# Designing a nanobody against a Marinilactibacillus DUF3006 protein

The target is a DUF3006 domain-containing protein from Marinilactibacillus, possibly just one domain of it.

Target sequence: MKVVFESLENNLAKLVPDSKSDEIIVRKEMLPKGCKIGDVLEIEQSDKDAEVSVKILRSETKKRFQANKEKRQRLLKRKH

Starting nanobody: QVQLQESGGGLVQAGDSLRLSCAASGRHIRISIMGWFRQAPGKEREFVAGINIYFDKAHYADFVKGRFTISRDNVKNTVYLQMNSLKPEDTAVYYCAASTLLQRPGKIGDNAYWGQGTQVTVSS

Predicted complex (target, then binder):
């Protein structure tokens, strides 16, 4: 499941799914090291031990960052 | 606020089956995990079974695997515990629990919402 790391408050991280599902809350300790607000993450649960894991999708994070930058630049050009 | 309502407990004989139900309600329900714990007299509350709502995956305590099955009804926000081949040592108050935190189901006890409990008594 893909989510965006939206905010961190009182050691609780808010993760927003790409779907219209409700936000997901996890403890900060579940986030991978180097995780930053705005990162695209993948959440999985192991079939074997029911552990929940979170990983950074670095390629998807870069894609979305670049797409947002290009969209903003197109909007600024239209206003001139 | 999450409110949990258990039902289905009772007095049965060894070898019988029971089905427990837990209905979740509340205005802004963001439940990630639901599960069942039990507490026998003089013992600590222990994890029985849990289900992750997002992945629809179940996890069981080692002592109940093969005899108990947790399931859910997405439409009714309800989880069930089917208990088969009941033994006298399964006698306990069974509590429904829910957490808004996504985590391993066996860990939901720390910041969980709890039901009132339903008594299961298994006679020999």
């Amino acid at each position: 499941m893909k989510v965006v790391f939206e905010s961190l408050e009182n050691n609780l991280a808010k993760l927003v799914p790409d779907s219209k599902s409700d936000e997901i809350i996890v403890r900060k300790e579940m986030l991978p090291k180097g995780c930053k607000i705005g990162d695209v993450l993948e959440i999985e649960q192991s079939d074997k031990d029911a552990e929940v894991s979170v990983k950074i999708l670095r390629s998807e994070t870069k894609k979305r960052f670049q797409a947002n930058k290009e969209k903003r630049q197109r909007l600024l050009k239209r206003k001139h | 606020q999450v409110q949990l309502q258990e039902s289905g407990g009772g007095l049965v004989q060894a070898g019988d089956s029971l089905r427990l139900s837990c209905a979740a309600s509340g205005r802004h329900i963001r439940i990630s995990i639901m599960g069942w714990f039990r507490q026998a007299p003089g013992k600590e509350r222990e994890f029985v079974a849990g289900i992750n709502i997002y992945f629809d995956k179940a996890h069981y305590a080692d002592f109940v695997k093969g005899r108990f099955t947790i399931s859910r009804d997405n439409v009714k926000n309800t989880v069930y515990l089917q208990m088969n081949s009941l033994k006298p040592e399964d006698t306990a108050v069974y509590y429904c629990a829910a957490s808004t935190l996504l985590q391993r189901p066996g860990k939901i006890g720390d910041n969980a919402y709890w039901g009132q409990g339903t008594q299961v008594t298994v006679s020999s």

The site comprises the target's strand residues M1, L12, I24–R27, I43–Q45 and A50–V52, loop residues D22, E23 and D47–D49, and helical M30. Numbering is sequential along each chain, rather than by an antibody scheme. All structures and binding effects here are predicted by computation, not measured.

Substitutions are always in the nanobody. Each design is built from and compared with the parent sequence, the best so far.

## F55L and H59F

In CDR2, F55 rests on the target's M1, I43, E44 and Q45, and H59 on its A50. What do leucine and phenylalanine do in their places?

The calculation has no real preference, so the parent sequence stays. L55 keeps only E44 and Q45, while F59 still meets A50.

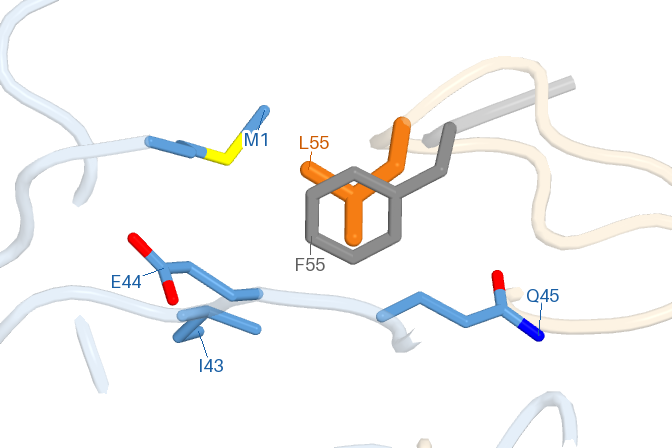
F55L beside target M1, I43, E44 and Q45, with the old side chain gray, the new one orange and target residues blue. Each close-up shows one of several predicted models, with close polar atoms joined by dashes; the text follows the consensus of the predictions, so the two can differ.

## K57N and N111W

K57 in CDR2 packs against and hydrogen-bonds to target Q45 and forms a salt bridge with D47, while N111 in CDR3 grazes target R27. How do these substitutions fare?

They come out about level and are not kept. N57 trades the salt bridge for a backbone hydrogen bond with target A50, and W111 finds no lasting partner. Elsewhere, gains and losses may cancel: nanobody D110 pairs with R27, but N52 loses its hydrogen bond to Q45.

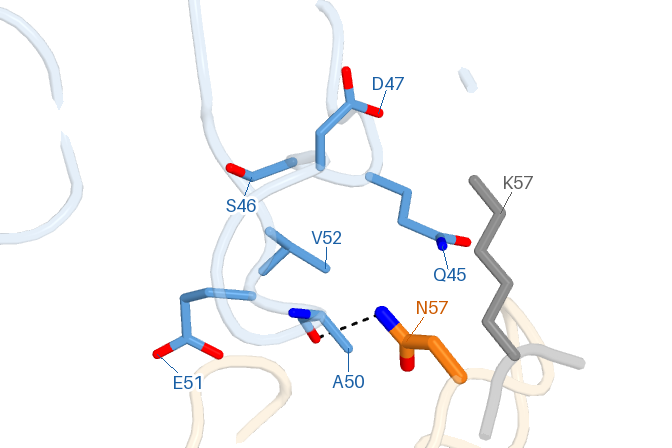
K57N near target Q45, D47 and A50.

## L101I and R104A

In CDR3, L101 lies against target L12, I25 and R27, and R104 touches A50 and pairs with E51. What follows from changing both?

This design is favored by the calculation and becomes the parent sequence. I101 adds target V26, perhaps because branched isoleucine fits this strand well. A104 still touches E51, and nanobody K107 takes over the salt bridge. Neither substitution can be credited alone.

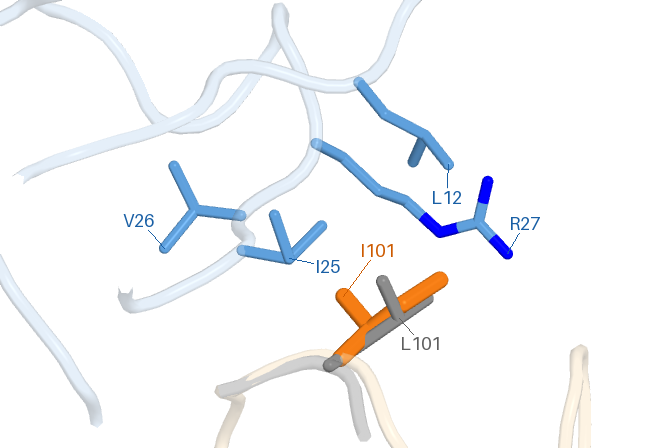
L101I against target L12, I25, V26 and R27.

## Y54F and L102Y

Y54 in CDR2 touches target I24 and hydrogen-bonds to the E23 backbone. L102 in CDR3 packs against I24 and V52, its backbone bonded to that of I25. What if one hydroxyl goes and another arrives?

The pair is strongly disfavored. F54 loses the hydrogen bond but reaches target M1, while Y102 adds V26 and I43. A polar-tipped ring may crowd this hydrophobic patch, though the two effects cannot be separated.

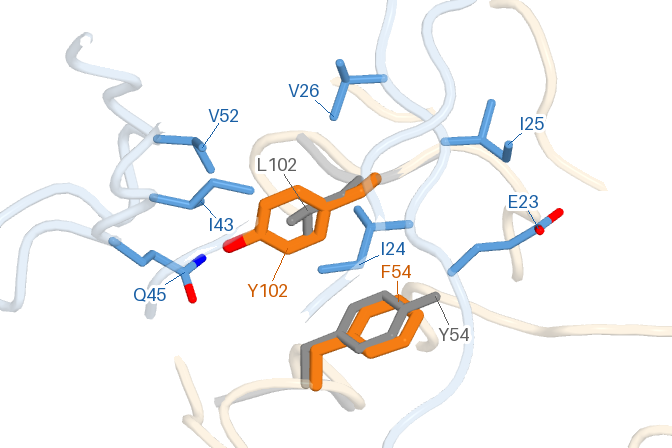
L102Y and Y54F near target E23, I24, V26, I43 and V52.

## F55A, I101L and P105G

F55 covers target M1 and I43–Q45, I101 contacts L12 and I25–R27, and P105 in CDR3 brushes Q45 and A50. How does this trio do?

It is heavily disfavored, and no reliable binding arrangement emerges. Alanine removes hydrophobic surface and glycine may loosen the loop, but the cause remains uncertain.

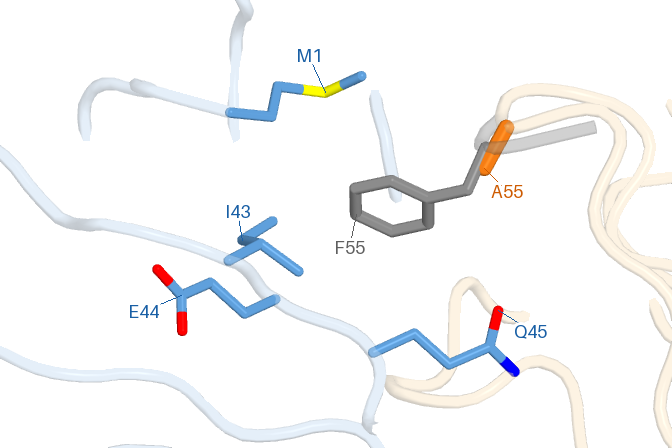
F55A laid onto the parent sequence's pose, near target M1, I43, E44 and Q45.

## K107R

K107 in CDR3 forms a salt bridge with target E51. Does arginine differ?

Hardly, by the calculation, and lysine stays. R107 keeps the bridge and adds packing against E51, suggesting that either positive side chain serves.

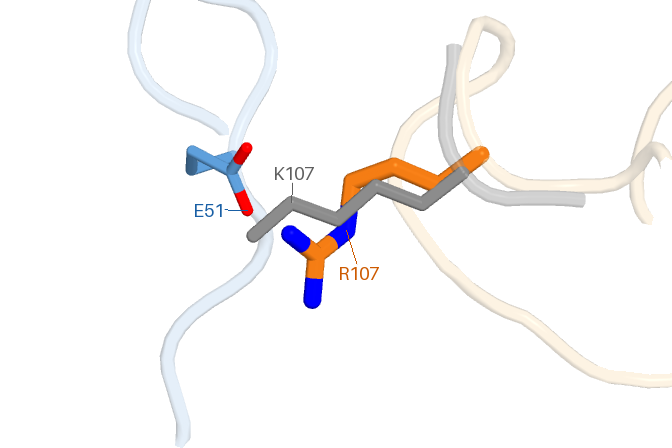
K107R beside target E51.

## R30N

R30 in CDR1 touches target D22 and pairs with its charge. What does a neutral amide do here?

The prediction is essentially unchanged, and arginine is retained. N30 touches D22 without the salt bridge, which therefore seems to contribute little.

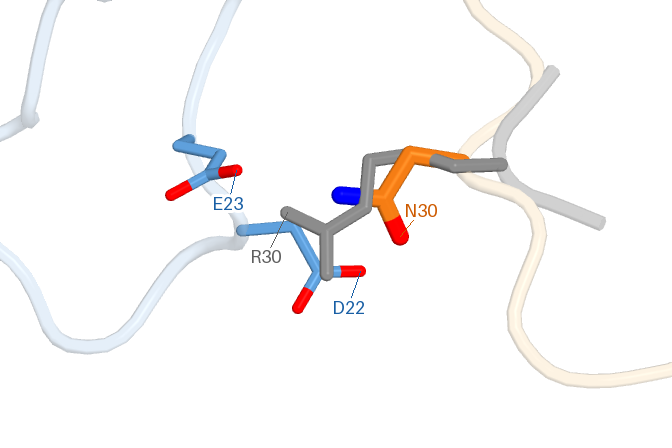
R30N near target D22 and E23.

## F55L and A104L

F55 lies on target M1 and I43–Q45, and A104 on E51. How does leucine do at both positions?

The calculation disfavors this design. L55 gives up I43, and L104 touches E51 while nanobody K107 loses its bridge to it. A larger hydrophobic group may interfere with that charge pair.

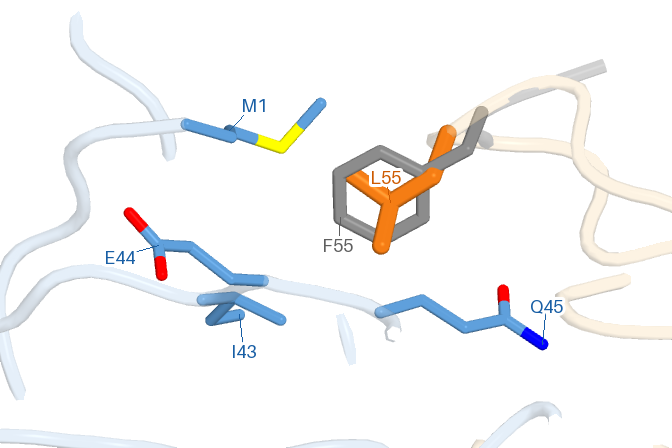
F55L beside target M1, I43, E44 and Q45.

## A104H and N111K

A104 touches target E51, and N111 only skims R27. What do histidine and lysine bring?

The design is neither favored nor disfavored, and the parent sequence stands. H104 adds target A50 and a hydrogen bond to the D49 backbone, while K111 remains peripheral. Position 104 apparently has room for a larger polar group.

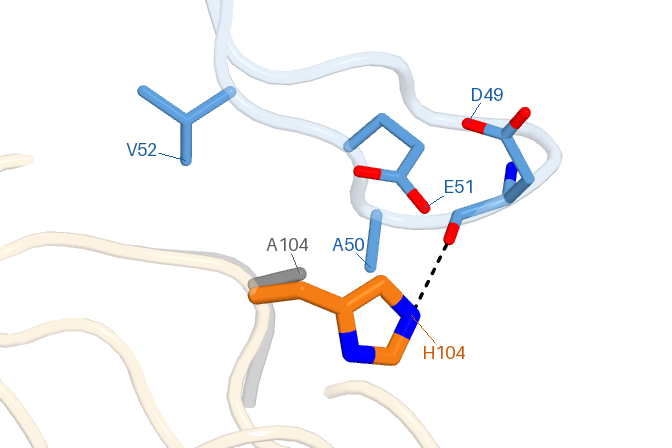
A104H near target D49, A50 and E51.

## Y54N

Y54 contacts target I24 and hydrogen-bonds to the E23 backbone. What happens when asparagine replaces it?

This substitution is favored and joins the parent sequence. N54 keeps I24 but loses the hydrogen bond, so the contacts do not explain the gain. A small polar group may simply sit more easily near this acidic loop.

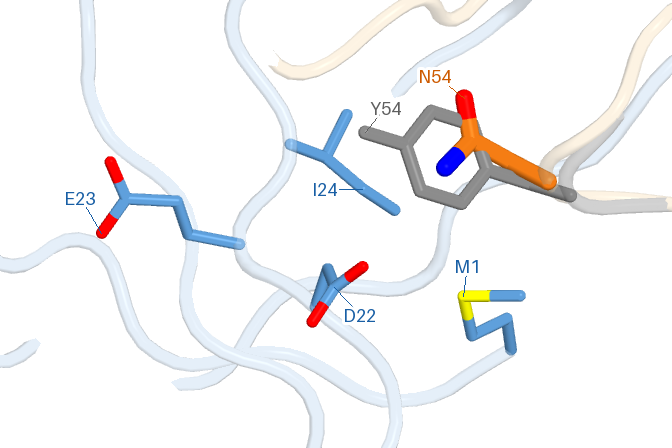
Y54N near target D22, E23 and I24.

## R30S and N111M

R30 pairs with target D22, and N111 sits at the fringe of R27. How do serine and methionine compare?

Together they are disfavored. S30 touches D22 without a salt bridge, and M111 makes no consistent contact. Since R30N loses the same bridge without cost, the contacts offer no clear explanation.

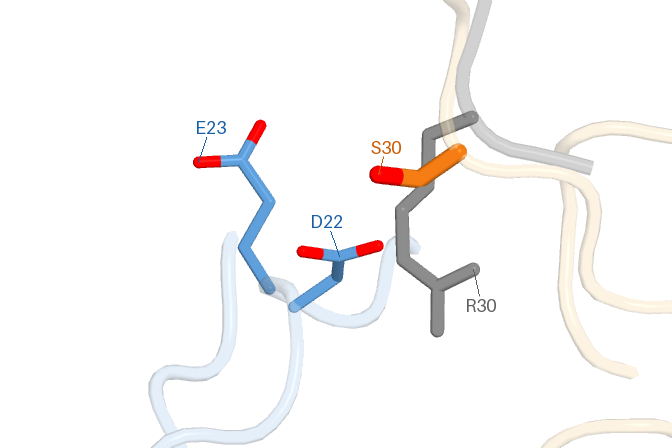
R30S near target D22 and E23.

## H59W, T100W and L102V

H59 now hydrogen-bonds to target Q45 and touches A50, T100 in CDR3 grazes I25, and L102 contacts I24, V26 and V52. What comes of replacing all three?

The result is disfavored by the calculation. W59 shifts its hydrogen bond to the target's S46 backbone, W100 makes only glancing contact, and nanobody R30 leaves D22. V102 keeps its backbone bond but loses V26 and V52, so valine may be too short.

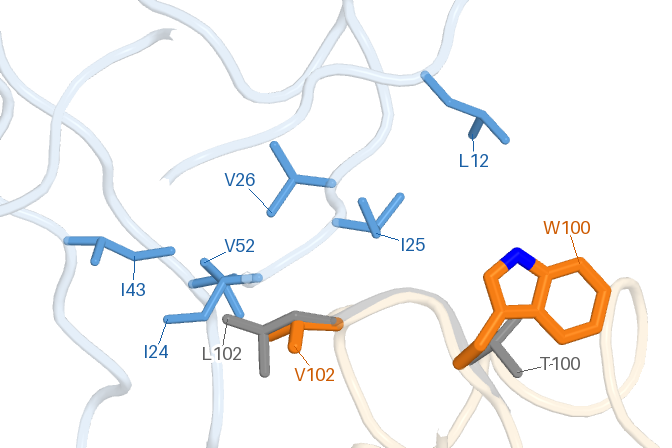
L102V and T100W near target L12, I24, I25, V26 and V52.

## N52K, L102I and N111S

N52 in CDR2 hydrogen-bonds to target Q45, L102 occupies the patch around I24 and V52, and N111 brushes R27. Where do these substitutions lead?

The calculation strongly disfavors them and finds no dependable pose. A long, charged lysine may not fit beside Q45, or isoleucine may suit the patch poorly, but neither is tested alone.

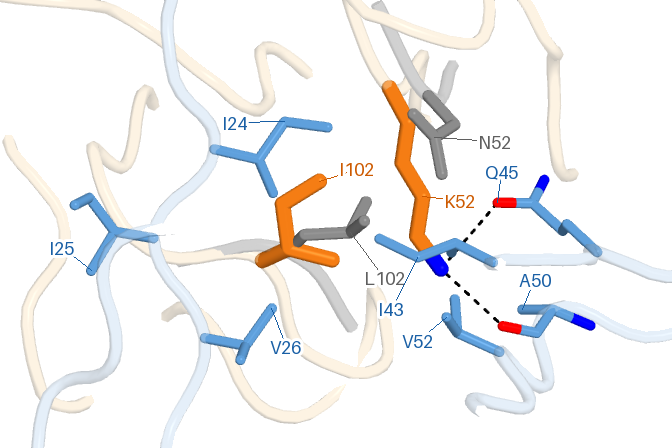
L102I and N52K near target I24, V26, Q45 and V52.

## F55L, Q103E and G106N

F55 rests on target M1 and I43–Q45. In CDR3, Q103 lightly touches target R27, M30, Q45 and V52, and G106 has no stable partner. How does this combination fare?

It is favored, and all three substitutions enter the parent sequence. L55 loses I43, N106 grazes target D49, and E103 forms a salt bridge with R27. That charge pair is a plausible reason, although it is not isolated.

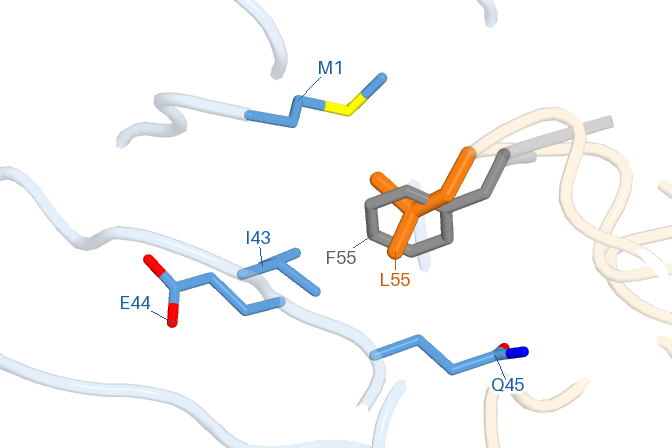
F55L near target M1, I43, E44 and Q45.

## N52V and L55M

N52 hydrogen-bonds to target Q45, and L55 touches M1, E44 and Q45. What do valine and methionine change?

This pair is disfavored. M55 reaches target I43, but V52 in the nanobody can only pack against Q45. The lost hydrogen bond may outweigh the added contact.

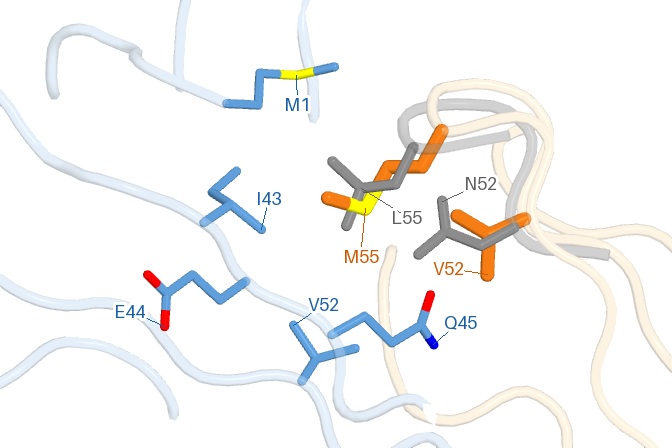
L55M and N52V near target M1, I43, E44 and Q45.

## L55I

L55 packs against target M1, E44 and Q45. How does its isomer compare?

The calculation disfavors isoleucine, so leucine stays. I55 loses E44, perhaps because branching next to the backbone fits this surface less well.

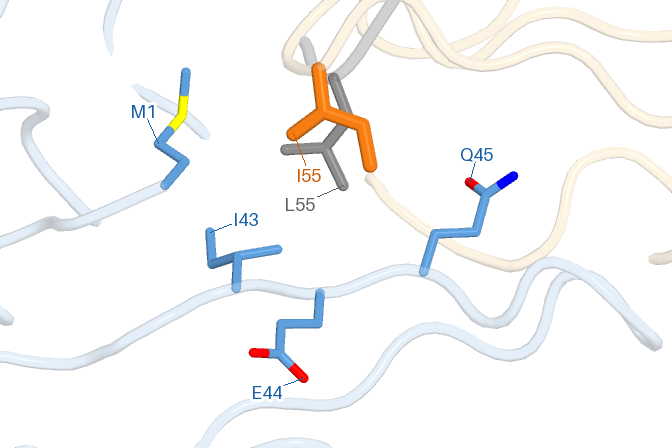
L55I beside target M1, I43, E44 and Q45.

## What this target wants from a binder

The best design carries Y54N, F55L, L101I, Q103E, R104A and G106N. It is strongly favored over the starting nanobody, and its interface is predicted with confidence.

Final sequence: QVQLQESGGGLVQAGDSLRLSCAASGRHIRISIMGWFRQAPGKEREFVAGININLDKAHYADFVKGRFTISRDNVKNTVYLQMNSLKPEDTAVYYCAASTILEAPNKIGDNAYWGQGTQVTVSS

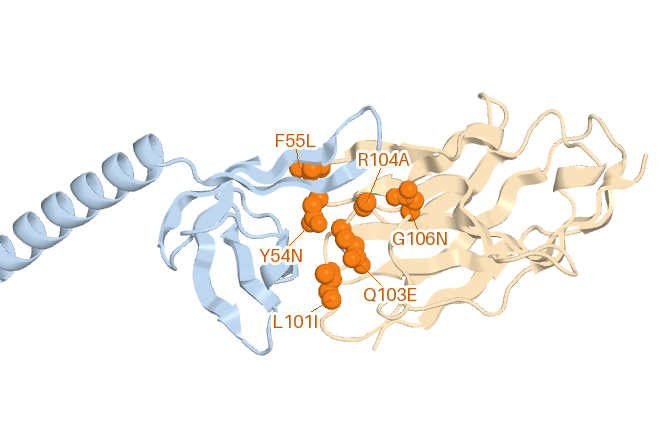
The final complex, with the target pale blue, the nanobody pale orange and side chains that differ from the start as orange spheres.

In CDR3, the predictions favor aliphatic side chains against the target's strands: isoleucine at 101 along I25–R27, and leucine at 102 on I24, I43 and V52, with a backbone hydrogen bond to I25. Complementary charges flank them, with nanobody E103 facing target R27 and lysine or arginine at 107 facing E51.

In CDR2, they favor asparagine at 52 to hydrogen-bond with target Q45, asparagine over tyrosine at 54, and leucine or phenylalanine at 55 across M1, E44 and Q45. The salt bridges from nanobody R30 and K57 appear replaceable.

The clearest thing to avoid is isoleucine at 55. Designs that replace N52 or L102, or put alanine at 55 or leucine at 104, are also disfavored, though each carries other substitutions. Extra contacts alone do not ensure better predicted binding.